# An antibody Fv against a DUF551 protein from Acinetobacter

The starting design is an antibody Fv, a pair of heavy and light variable domains, with no well-defined way of sitting on its target, a DUF551 domain-containing protein from Acinetobacter. Every structure and binding outcome here comes from computation, not measurement.

Target sequence: MEWISVENCLPPVGIPLLLYGQLGFDHGPTQFEGQYSENRGFEGMWASASLVTHWMIRPENPVEKN

Starting design: VH: QVQLVQSGAEVKKPGSSVKVSCKASGGSSSNKIISWVRQAPGQGLEWMGGIITTEGTANYAQKFQGRVTITADESTSTAYMELSSLRSEDTAVYYCARSDPVGGDGYAFHIWGQGTMVTVSS VL: DIQMTQSPSTLSASVGDRVTITCRASQSISDYLAWYQQKPGKAPKLLIYKADSLESGVPSRFSGSGSGTEFTLTISSLQPDDFATYYCQQSYIAPFTFGGGTKVEIK

The two are predicted to dock like this:
């Protein structure tokens, strides 16, 4: 799993991501859950995001059997 | 068109727990937030927390941290809110609501469940 | 947590009046502000999102404005169906807090 620079490529629209950038009122860059959309660009799942520099596809949760 | 249907009214004793369900029907709920909002009789609206339904990640308001547990079962399109150590002040209507943080809507709640009355009395 | 202060708490008006409700955030929330209408015994209904965007199916007499910390909901000509309680909500950062509500009553 590697962080992808937004300068190299952008993620698919509407899929779960981990993002690296500014989240809400945070002082410096941090990682957080989010998505990418054509209209809004990158946004966090729980707060407005800005200055997103890197992304990766969010890993799937561990699978439990029935 | 998506609908949220909640479980029925509950009467509980102080110190017990309640678990309310919220089933999404009529559409996809992938990568949406299901939030829980309560309203005590004659009072305003209070966000309790929410969950990203496809990922199971929950976020809780500080006031409820430690007493509320929000979960989701993606296979049944159902979210759950469990509130423990109930007090009389927890008597309220509990709503579930859905938002799409990256759909251009800015986390607004476009779809609400019908509400579930929880009464806490001895 | 961002506090949302809504005013007035109660407003008396007649059919046809122009009604204005204000909402103030304790910190800037950009345009991430929603307005809801609630009638007794019913779930809230979204009217306005992103400060000024009208939700589908909501009458055009409803409008929103503002950004940063000051926001306004306007009903240009009050109708009988509009007597209800109105709530603002910041939608910028969790916890997504609500204003205290404004009850619009018949004069």
């Amino acid at each position: 799993m590697e962080w992808i620079s937004v300068e190299n490529c952008l993620p698919p629209v509407g899929i779960p991501l981990l993002l690296y950038g500014q989240l809400g009122f945070d002082h410096g860059p941090t990682q957080f859950e989010g998505q990418y959309s054509e209209n809004r660009g990158f946004e966090g799942m729980w707060a407005s995001a800005s200055l997103v520099t890197h992304w990766m596809i969010r890993p799937e949760n561990p699978v439990e059997k029935n | 068109q998506v609908q949220l249907v909640q479980s029925g009214a509950e009467v509980k004793k102080p110190g017990s727990s309640v678990k309310v369900s919220c089933k999404a029907s009529g559409g996809s709920s992938s990568n949406k937030i299901i939030s829980w909002v309560r309203q005590a009789p004659g009072q305003g609206l209070e966000w309790m927390g929410g969950i990203i339904t496809t990922e199971g990640t929950a976020n809780y308001a500080q006031k409820f941290q430690g007493r509320v547990t929000i979960t989701a079962d993606e296979s049944t399109s159902t979210a759950y809110m469990e509130l423990s150590s109930l007090r009389s002040e927890d008597t309220a209507v509990y709503y579930c609501a859905r938002s799409d943080p990256v759909g251009g809507d800015g986390y607004a709640f476009h779809i609400w469940g019908q509400g579930t009355m929880v009464t806490v009395s001895s | 947590d961002i506090q949302m202060t809504q005013s007035p708490s109660t407003l008396s008006a007649s059919v046809g009046d122009r009604v204005t409700i204000t909402c103030r955030a304790s910190q800037s929330i950009s345009d991430y502000l929603a307005w809801y209408q609630q009638k007794p015994g019913k779930a809230p209904k979204l009217l306005i999102y992103k400060a000024d965007s009208l939700e589908s199916g909501v009458p055009s007499r409803f409008s929103g404005s503002g950004s940063g910390t000051e926001f306004t909901l306007t009903i240009s000509s009050l109708q009988p169906d509009d007597f209800a309680t109105y709530y603002c909500q910041q939608s910028y950062i969790a916890p997504f807090t609500f204003g205290g509500g404004t009850k619009v009553e018949i004069k």

Residues are numbered sequentially along each chain, not by an antibody convention. Those labelled heavy or light belong to the binder, and each step edits the best design so far.

## 1. Heavy T57S

If heavy T57S were made, binding to the target would probably stay about the same. The edit removes a methyl group from CDR-H2 while keeping the hydroxyl. Neither version settles into a reliable pose, so the result says little about what this position needs. The starting design is kept.

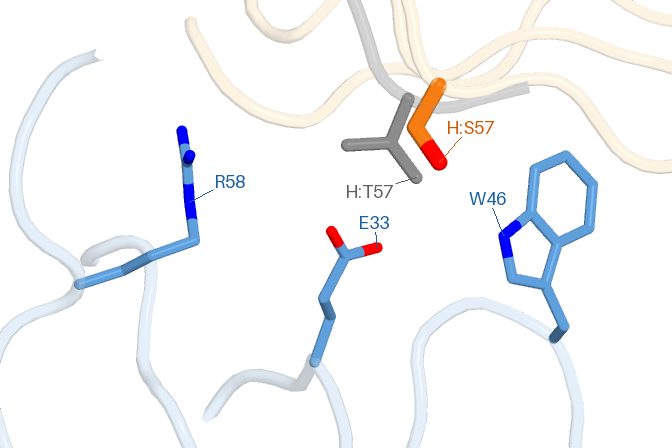
Heavy T57S beside target Glu33, Trp46 and Arg58, with the old side chain in gray, the new one in orange and target residues in blue. Dashes in these pictures mark polar contacts in a single prediction; the text follows the consensus of the predictions, so the two can differ.

## 2. Heavy N31H + N59L

The variant with heavy N31H + N59L is predicted to bind less tightly than the starting design. An imidazole ring replaces an amide in CDR-H1, and a hydrocarbon replaces another in CDR-H2. With the placement uncertain both before and after, no contact explains the decline, and neither edit can be singled out. Both are dropped.

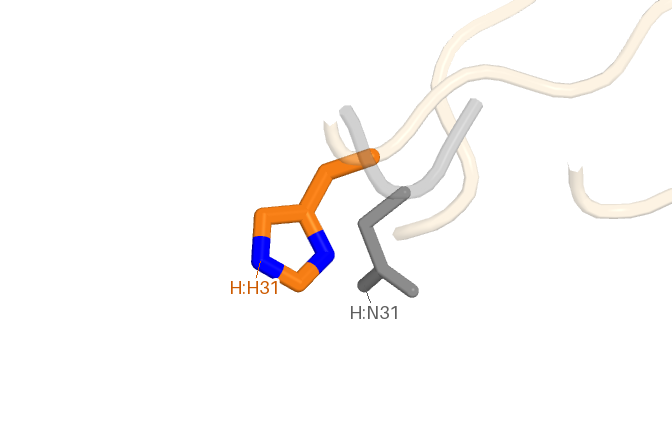
Heavy N31H, with the old binder laid onto the new pose and no target residue near enough to draw.

## 3. Heavy Y107R

One would expect the heavy Y107R variant to bind far more tightly than the starting design. With Tyr107 in CDR-H3, the Fv has no definite position. With arginine it docks: heavy Arg107 forms a salt bridge with target Glu43, hydrogen-bonds to the backbone of target Gly44 and rests against target Ala47.

A guanidinium group on a long, flexible stem can pair with a carboxylate and donate to a backbone carbonyl at once, which a neutral tyrosine cannot match. That combination plausibly anchors the loop. The edit is carried forward.

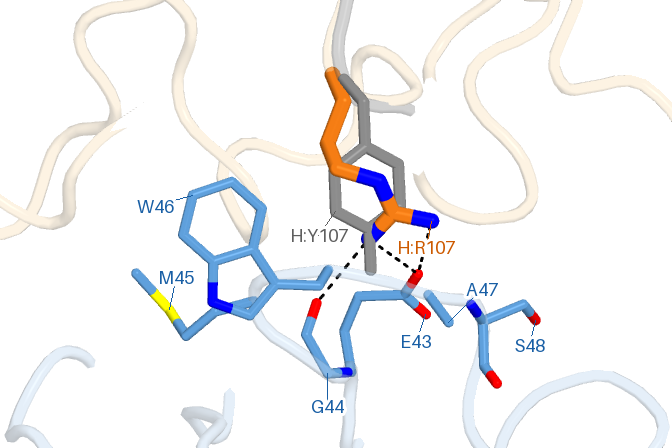
Heavy Y107R with target Glu43, Gly44, Met45, Trp46, Ala47 and Ser48.

## 4. Heavy G50D + P101E + light Q27H + F96Y

Making heavy G50D + P101E together with light Q27H + F96Y would probably compromise binding severely. In the best design so far, heavy Gly50 in CDR-H2 grazes target Trp46, and heavy Pro101 in CDR-H3 lies against target Met45. Light Gln27 in CDR-L1 meets target Phe25, while light Phe96 in CDR-L3 packs against Trp46. After the edits, the pose is no longer dependable.

Placing carboxylates beside largely nonpolar side chains could be costly, since a charge that loses its water needs a partner. This step cannot separate the four edits, however, and none is kept.

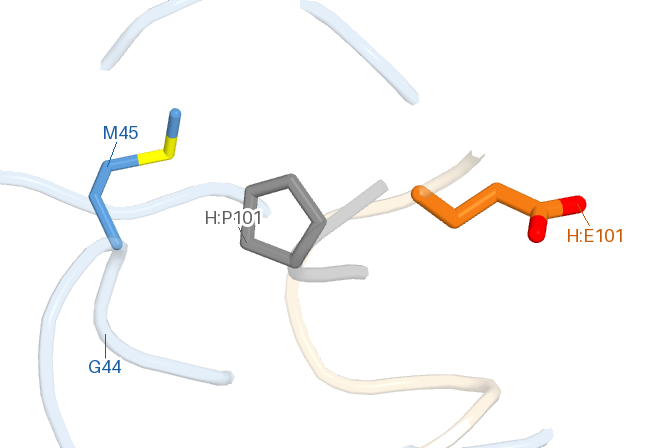
Heavy P101E near target Gly44 and Met45, with the variant laid onto the earlier design's pose.

## 5. Heavy A58L

The heavy A58L variant is predicted to bind about as tightly as the best design so far. Alanine at this CDR-H2 position only brushes target Trp46, and the larger leucine does no more. Extra hydrophobic bulk generally helps when it is buried against something, and here it apparently finds little to cover. Alanine stays.

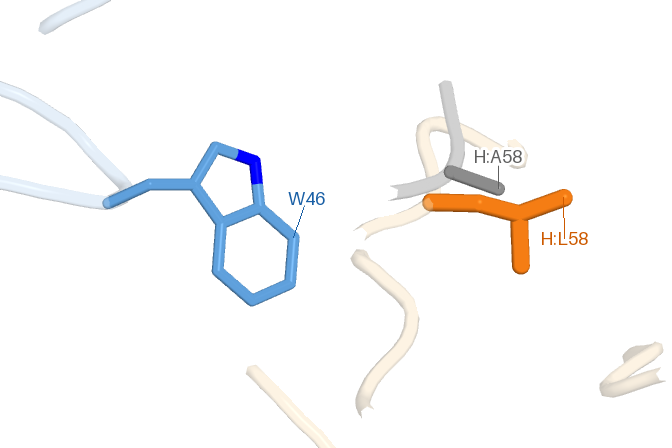
Heavy A58L beside target Trp46.

## 6. Heavy N59R

One would expect heavy N59R to leave binding roughly unchanged. Heavy Asn59, in CDR-H2, packs against target Trp46, and arginine keeps that contact. Although arginine can interact favorably with an indole ring, its charge brings no evident benefit here. The edit is not adopted.

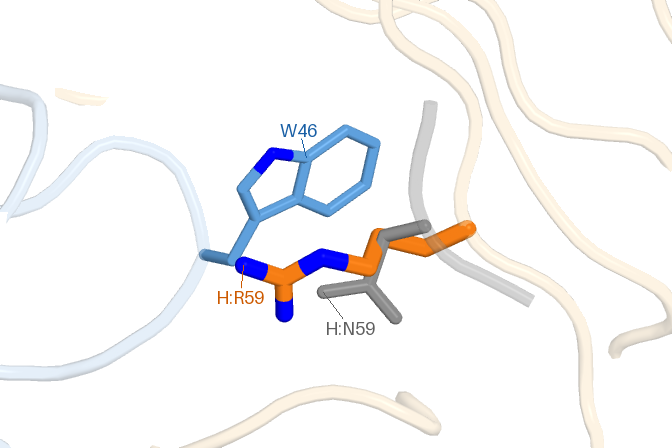
Heavy N59R beside target Trp46.

## 7. Heavy N59E

If heavy N59E were made, binding would probably be much as before. Glutamate lies against target Trp46 just as asparagine does. Since neutral, positive and negative side chains fare alike, the contact seems to depend little on charge, perhaps because the polar tip can remain in water. Asparagine is retained.

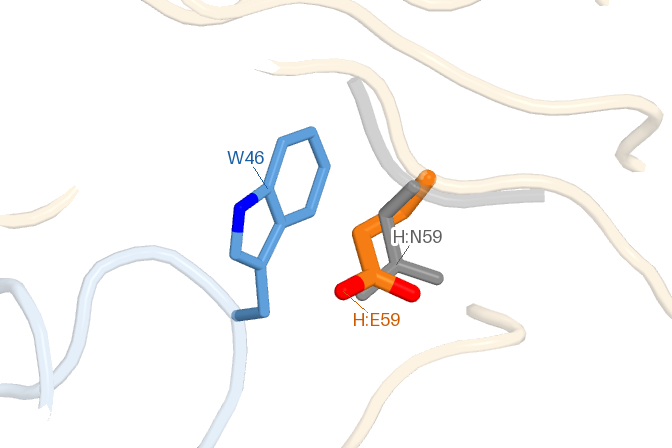
Heavy N59E beside target Trp46.

## 8. Light S28A

The light S28A variant is modelled as binding about as tightly as the best design so far. Light Ser28, in CDR-L1, has only a glancing contact with target Phe25, as does alanine. The hydroxyl has no hydrogen bond to the target to lose, which fits its apparent dispensability. Serine stays.

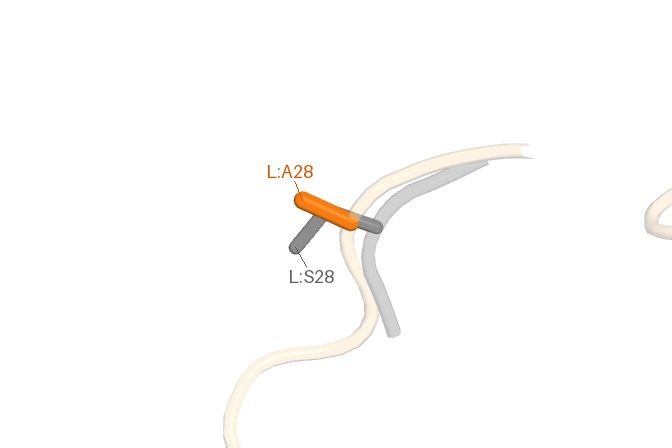
Light S28A, with no target residue close enough to be drawn.

## 9. Heavy G50D

One would expect heavy G50D alone to bind far more weakly than the best design so far. Glycine sits at the fringe of target Trp46, and with aspartate the Fv loses its defined pose. The likely cause is a side chain forced into a tight space, a buried charge, or both.

This edit is sufficient to account for the result of step 4, though that does not show its companions to be harmless. A position can matter greatly while making hardly any contact. Glycine is kept.

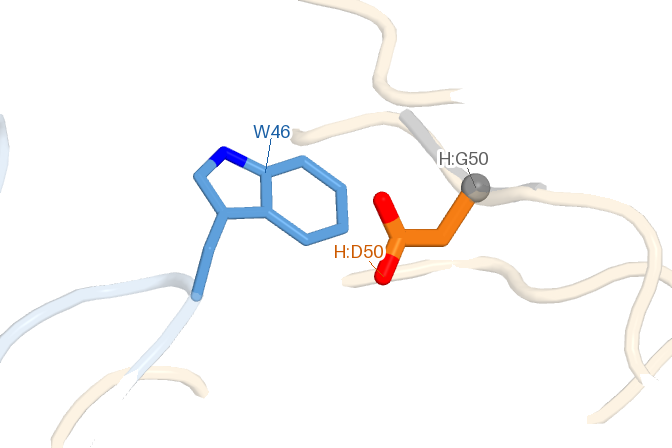
Heavy G50D near target Trp46, with the variant laid onto the earlier design's pose.

## 10. Heavy P101L

If heavy P101L were made, binding would probably improve. Proline packs against target Met45, whereas leucine reaches both Met45 and target Gln35. The rest of CDR-H3 adjusts: heavy Val102 gives up its contact with Gln35, and the backbones of heavy Gly103 and Gly104 gain hydrogen bonds to target Asn39 and Arg40, respectively.

Leucine offers a longer nonpolar side chain and lifts proline's constraint on the backbone, so the gain may reflect both better packing and a better-fitting loop. The edit is carried forward.

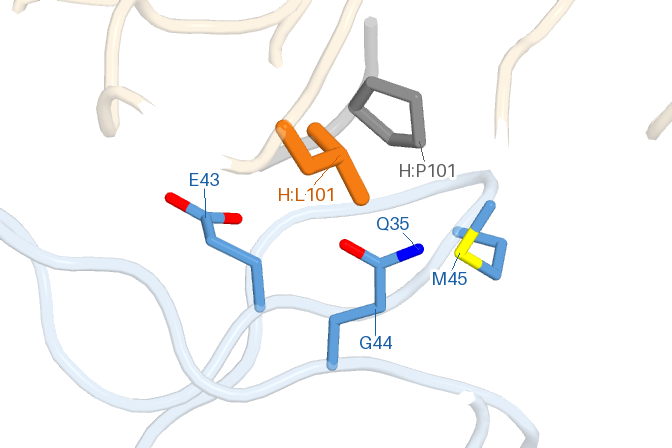
Heavy P101L with target Gln35, Glu43, Gly44 and Met45.

## 11. Light F96W

The light F96W variant is predicted to bind about as tightly as the best design so far. Tryptophan preserves phenylalanine's packing against target Trp46 and adds a hydrogen bond to that residue's backbone. Heavy Leu101 also comes to touch target Glu43.

However, light Tyr92 loses its hydrogen bond to the backbone of target Gly24, and light Ala94 no longer packs against Trp46. The gains and losses appear to cancel, and phenylalanine stays.

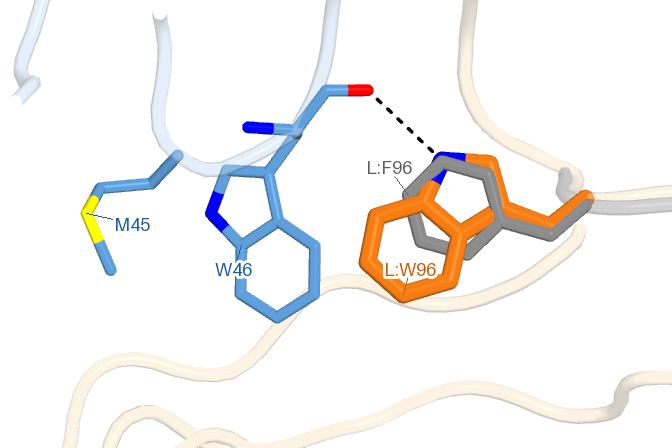
Light F96W with target Met45 and Trp46.

## 12. Heavy I51L + light Y92F

One would expect heavy I51L + light Y92F to bind more tightly than the best design so far. Heavy position 51, in CDR-H2, barely reaches target Trp46 with either side chain. In CDR-L3, light Phe92 lacks tyrosine's hydrogen bond to the backbone of target Gly24. It still packs against target Gly24, Phe25 and Ser48 and keeps a main-chain hydrogen bond with Ser48.

Elsewhere, heavy Asn31 gains contact with target Met45, heavy Ile52 with target Glu33, and heavy Thr54 with target Pro16. A small reseating of the heavy chain may explain the improvement, but neither edit can claim it alone. Both are carried forward.

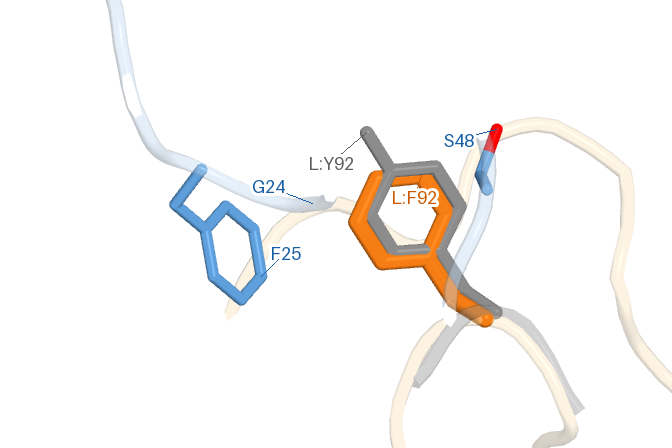
Light Y92F with target Gly24, Phe25 and Ser48.

## 13. Heavy A58I + light D31E

If heavy A58I + light D31E were made, binding would probably be much weaker. Heavy position 58 remains marginal to target Trp46. Light Asp31, in CDR-L1, forms a salt bridge with target Arg40, but glutamate finds no lasting partner, and light Lys50 ends up near the like-charged Arg40. Heavy Asn31 loses contact with target Pro16 and Met45, and heavy Ile33 with Met45.

The broken salt bridge is an attractive explanation, since one extra methylene can misplace a carboxylate. An effect of the β-branched isoleucine on CDR-H2 cannot be excluded. Both edits are dropped.

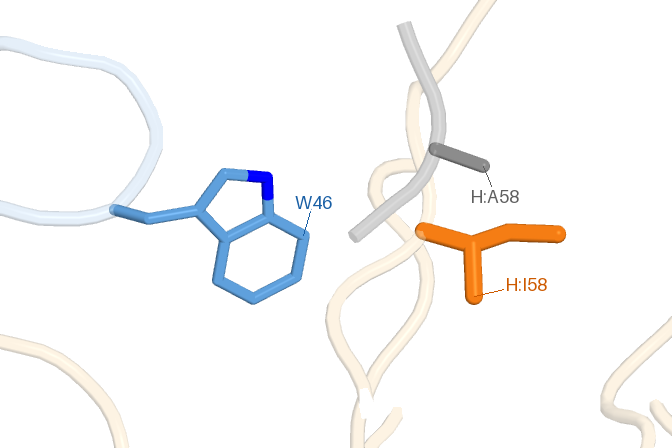
Heavy A58I beside target Trp46.

## 14. Heavy T57S + A58G + light I93M + F96Y

The variant with heavy T57S + A58G and light I93M + F96Y is predicted to bind far less tightly than the best design so far. Heavy Thr57 hydrogen-bonds to target Glu33 and Trp46 and packs against Glu33, whereas serine merely skims them. Heavy Gly58, like alanine, hardly meets Trp46. In CDR-L3, light Met93 keeps isoleucine's contact with target Ala47 but loses target Phe25.

Light Tyr96 still packs against Trp46 and adds a hydrogen bond to its backbone. Heavy Asn31 gains one to the backbone of target Gly14, but slips off target Pro16 and Met45, and heavy Ile33 also leaves Met45.

The losses seem to outweigh the new bonds, though no single edit can be blamed. The neutral result for T57S in step 1 is little guide, because that design had no settled interface. None of these edits is kept.

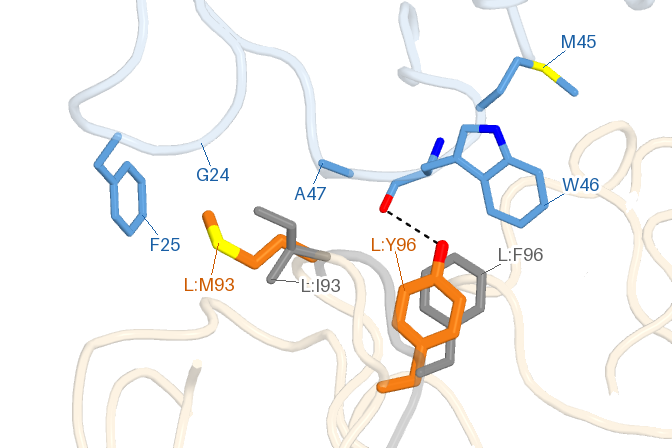
Light I93M + F96Y with target Gly24, Phe25, Met45, Trp46 and Ala47.

## 15. Heavy G104N + R107W

One would expect heavy G104N + R107W to bind far more weakly than the best design so far. Beforehand, the backbone of heavy Gly104 bonds to target Arg40, and heavy Arg107 engages target Glu43, Gly44 and Ala47. Afterward, no reliable pose remains.

Tryptophan cannot supply the salt bridge to Glu43, and the result echoes the undocked designs that carry tyrosine here. Asparagine may also disturb a loop shape that favors glycine. Both edits are dropped.

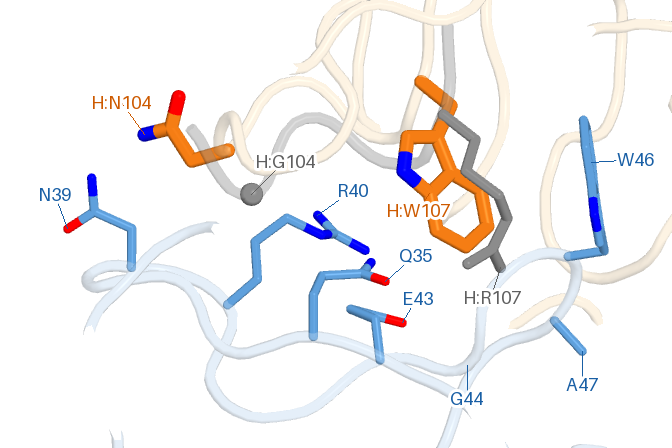
Heavy G104N + R107W with target Gln35, Asn39, Arg40, Glu43, Gly44, Trp46 and Ala47.

## 16. Heavy I52L + E55T + A58L + N59I

If heavy I52L + E55T + A58L + N59I were made, binding would probably improve. All four lie in CDR-H2. Heavy Ile52 touches target Glu33, Met45 and Trp46, while leucine keeps only Met45. Heavy Thr55 retains glutamate's backbone hydrogen bond to target Asn61, but packs against target Pro16 and Arg58 instead of Asn61. Heavy Leu58 stays peripheral to Trp46, and heavy Ile59 takes over asparagine's packing against it.

Heavy Thr57 now packs against Trp46 too, and heavy Asn31 bonds to the backbone of target Gly14. Asn31 loses Pro16 and Met45, and heavy Thr54 loses Pro16.

A less charged, more hydrophobic loop may suit this surface better. A58L alone was neutral in an earlier design, but the credit here belongs to the group. All four are carried forward.

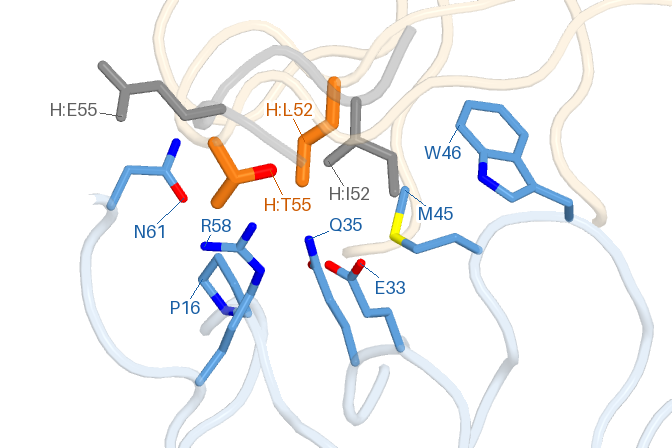
Heavy I52L + E55T with target Pro16, Glu33, Gln35, Met45, Trp46, Arg58 and Asn61.

## 17. Heavy I33F + T55V

The heavy I33F + T55V variant is predicted to bind far less tightly than the best design so far. Heavy Ile33, in CDR-H1, packs against target Met45 and Trp46, but phenylalanine touches only Trp46. Heavy Val55 reproduces threonine's contacts with target Pro16, Arg58 and Asn61. Heavy Leu101 loses contact with target Glu43, and light Lys50 approaches target Arg40.

The contacts point toward the rigid ring as the poorer fit, although the loss of threonine's hydroxyl is not tested separately. Neither edit is kept.

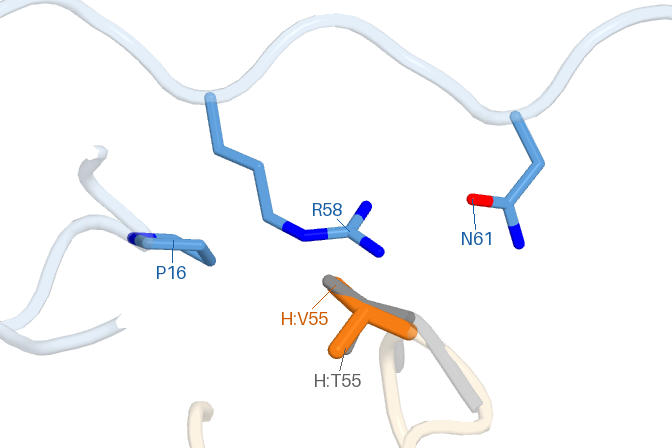
Heavy T55V with target Pro16, Arg58 and Asn61.

## The resulting design

The best design overall is that of step 16, which carries heavy I51L + I52L + E55T + A58L + N59I + P101L + Y107R and light Y92F. It has a well-defined modelled interface and is predicted to bind far more tightly than the start.

Final design: VH: QVQLVQSGAEVKKPGSSVKVSCKASGGSSSNKIISWVRQAPGQGLEWMGGLLTTTGTLIYAQKFQGRVTITADESTSTAYMELSSLRSEDTAVYYCARSDLVGGDGRAFHIWGQGTMVTVSS VL: DIQMTQSPSTLSASVGDRVTITCRASQSISDYLAWYQQKPGKAPKLLIYKADSLESGVPSRFSGSGSGTEFTLTISSLQPDDFATYYCQQSFIAPFTFGGGTKVEIK

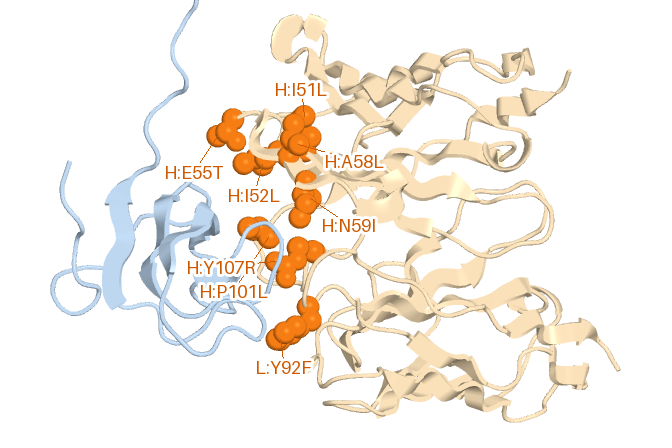
The final complex, with the target in pale blue, the binder in pale orange and side chains that differ from the start as orange spheres.

## What this target wants from a binder

The predictions most clearly favor arginine at heavy 107, pairing with target Glu43 and the Gly44 backbone. They also favor leucine at heavy 101, against target Gln35, Glu43 and Met45, followed by a valine and two glycines whose backbones bond to target Glu38, Asn39 and Arg40.

Around target Met45 and Trp46, the favored design uses aliphatic side chains at heavy 33, 52 and 59 and an aromatic ring at light 96, although heavy 59 also tolerates either charge. Light Phe92 and Ile93 cover target Phe25. Polar contacts border this core: heavy Asn31 with target Gly14 and Gln35, heavy Thr55 with target Asn61, heavy Thr57 with target Glu33, light Asp31 with target Arg40, and light Tyr32 with target Glu43 and Ser48.

The predictions argue against aspartate in place of heavy Gly50 and against an aromatic residue at heavy 107. With less certainty, because the edits come in groups, they disfavor lengthening light Asp31, trimming heavy Thr57 and enlarging heavy Ile33. A new hydrogen bond appears to be worth little when it comes at the cost of the surrounding fit.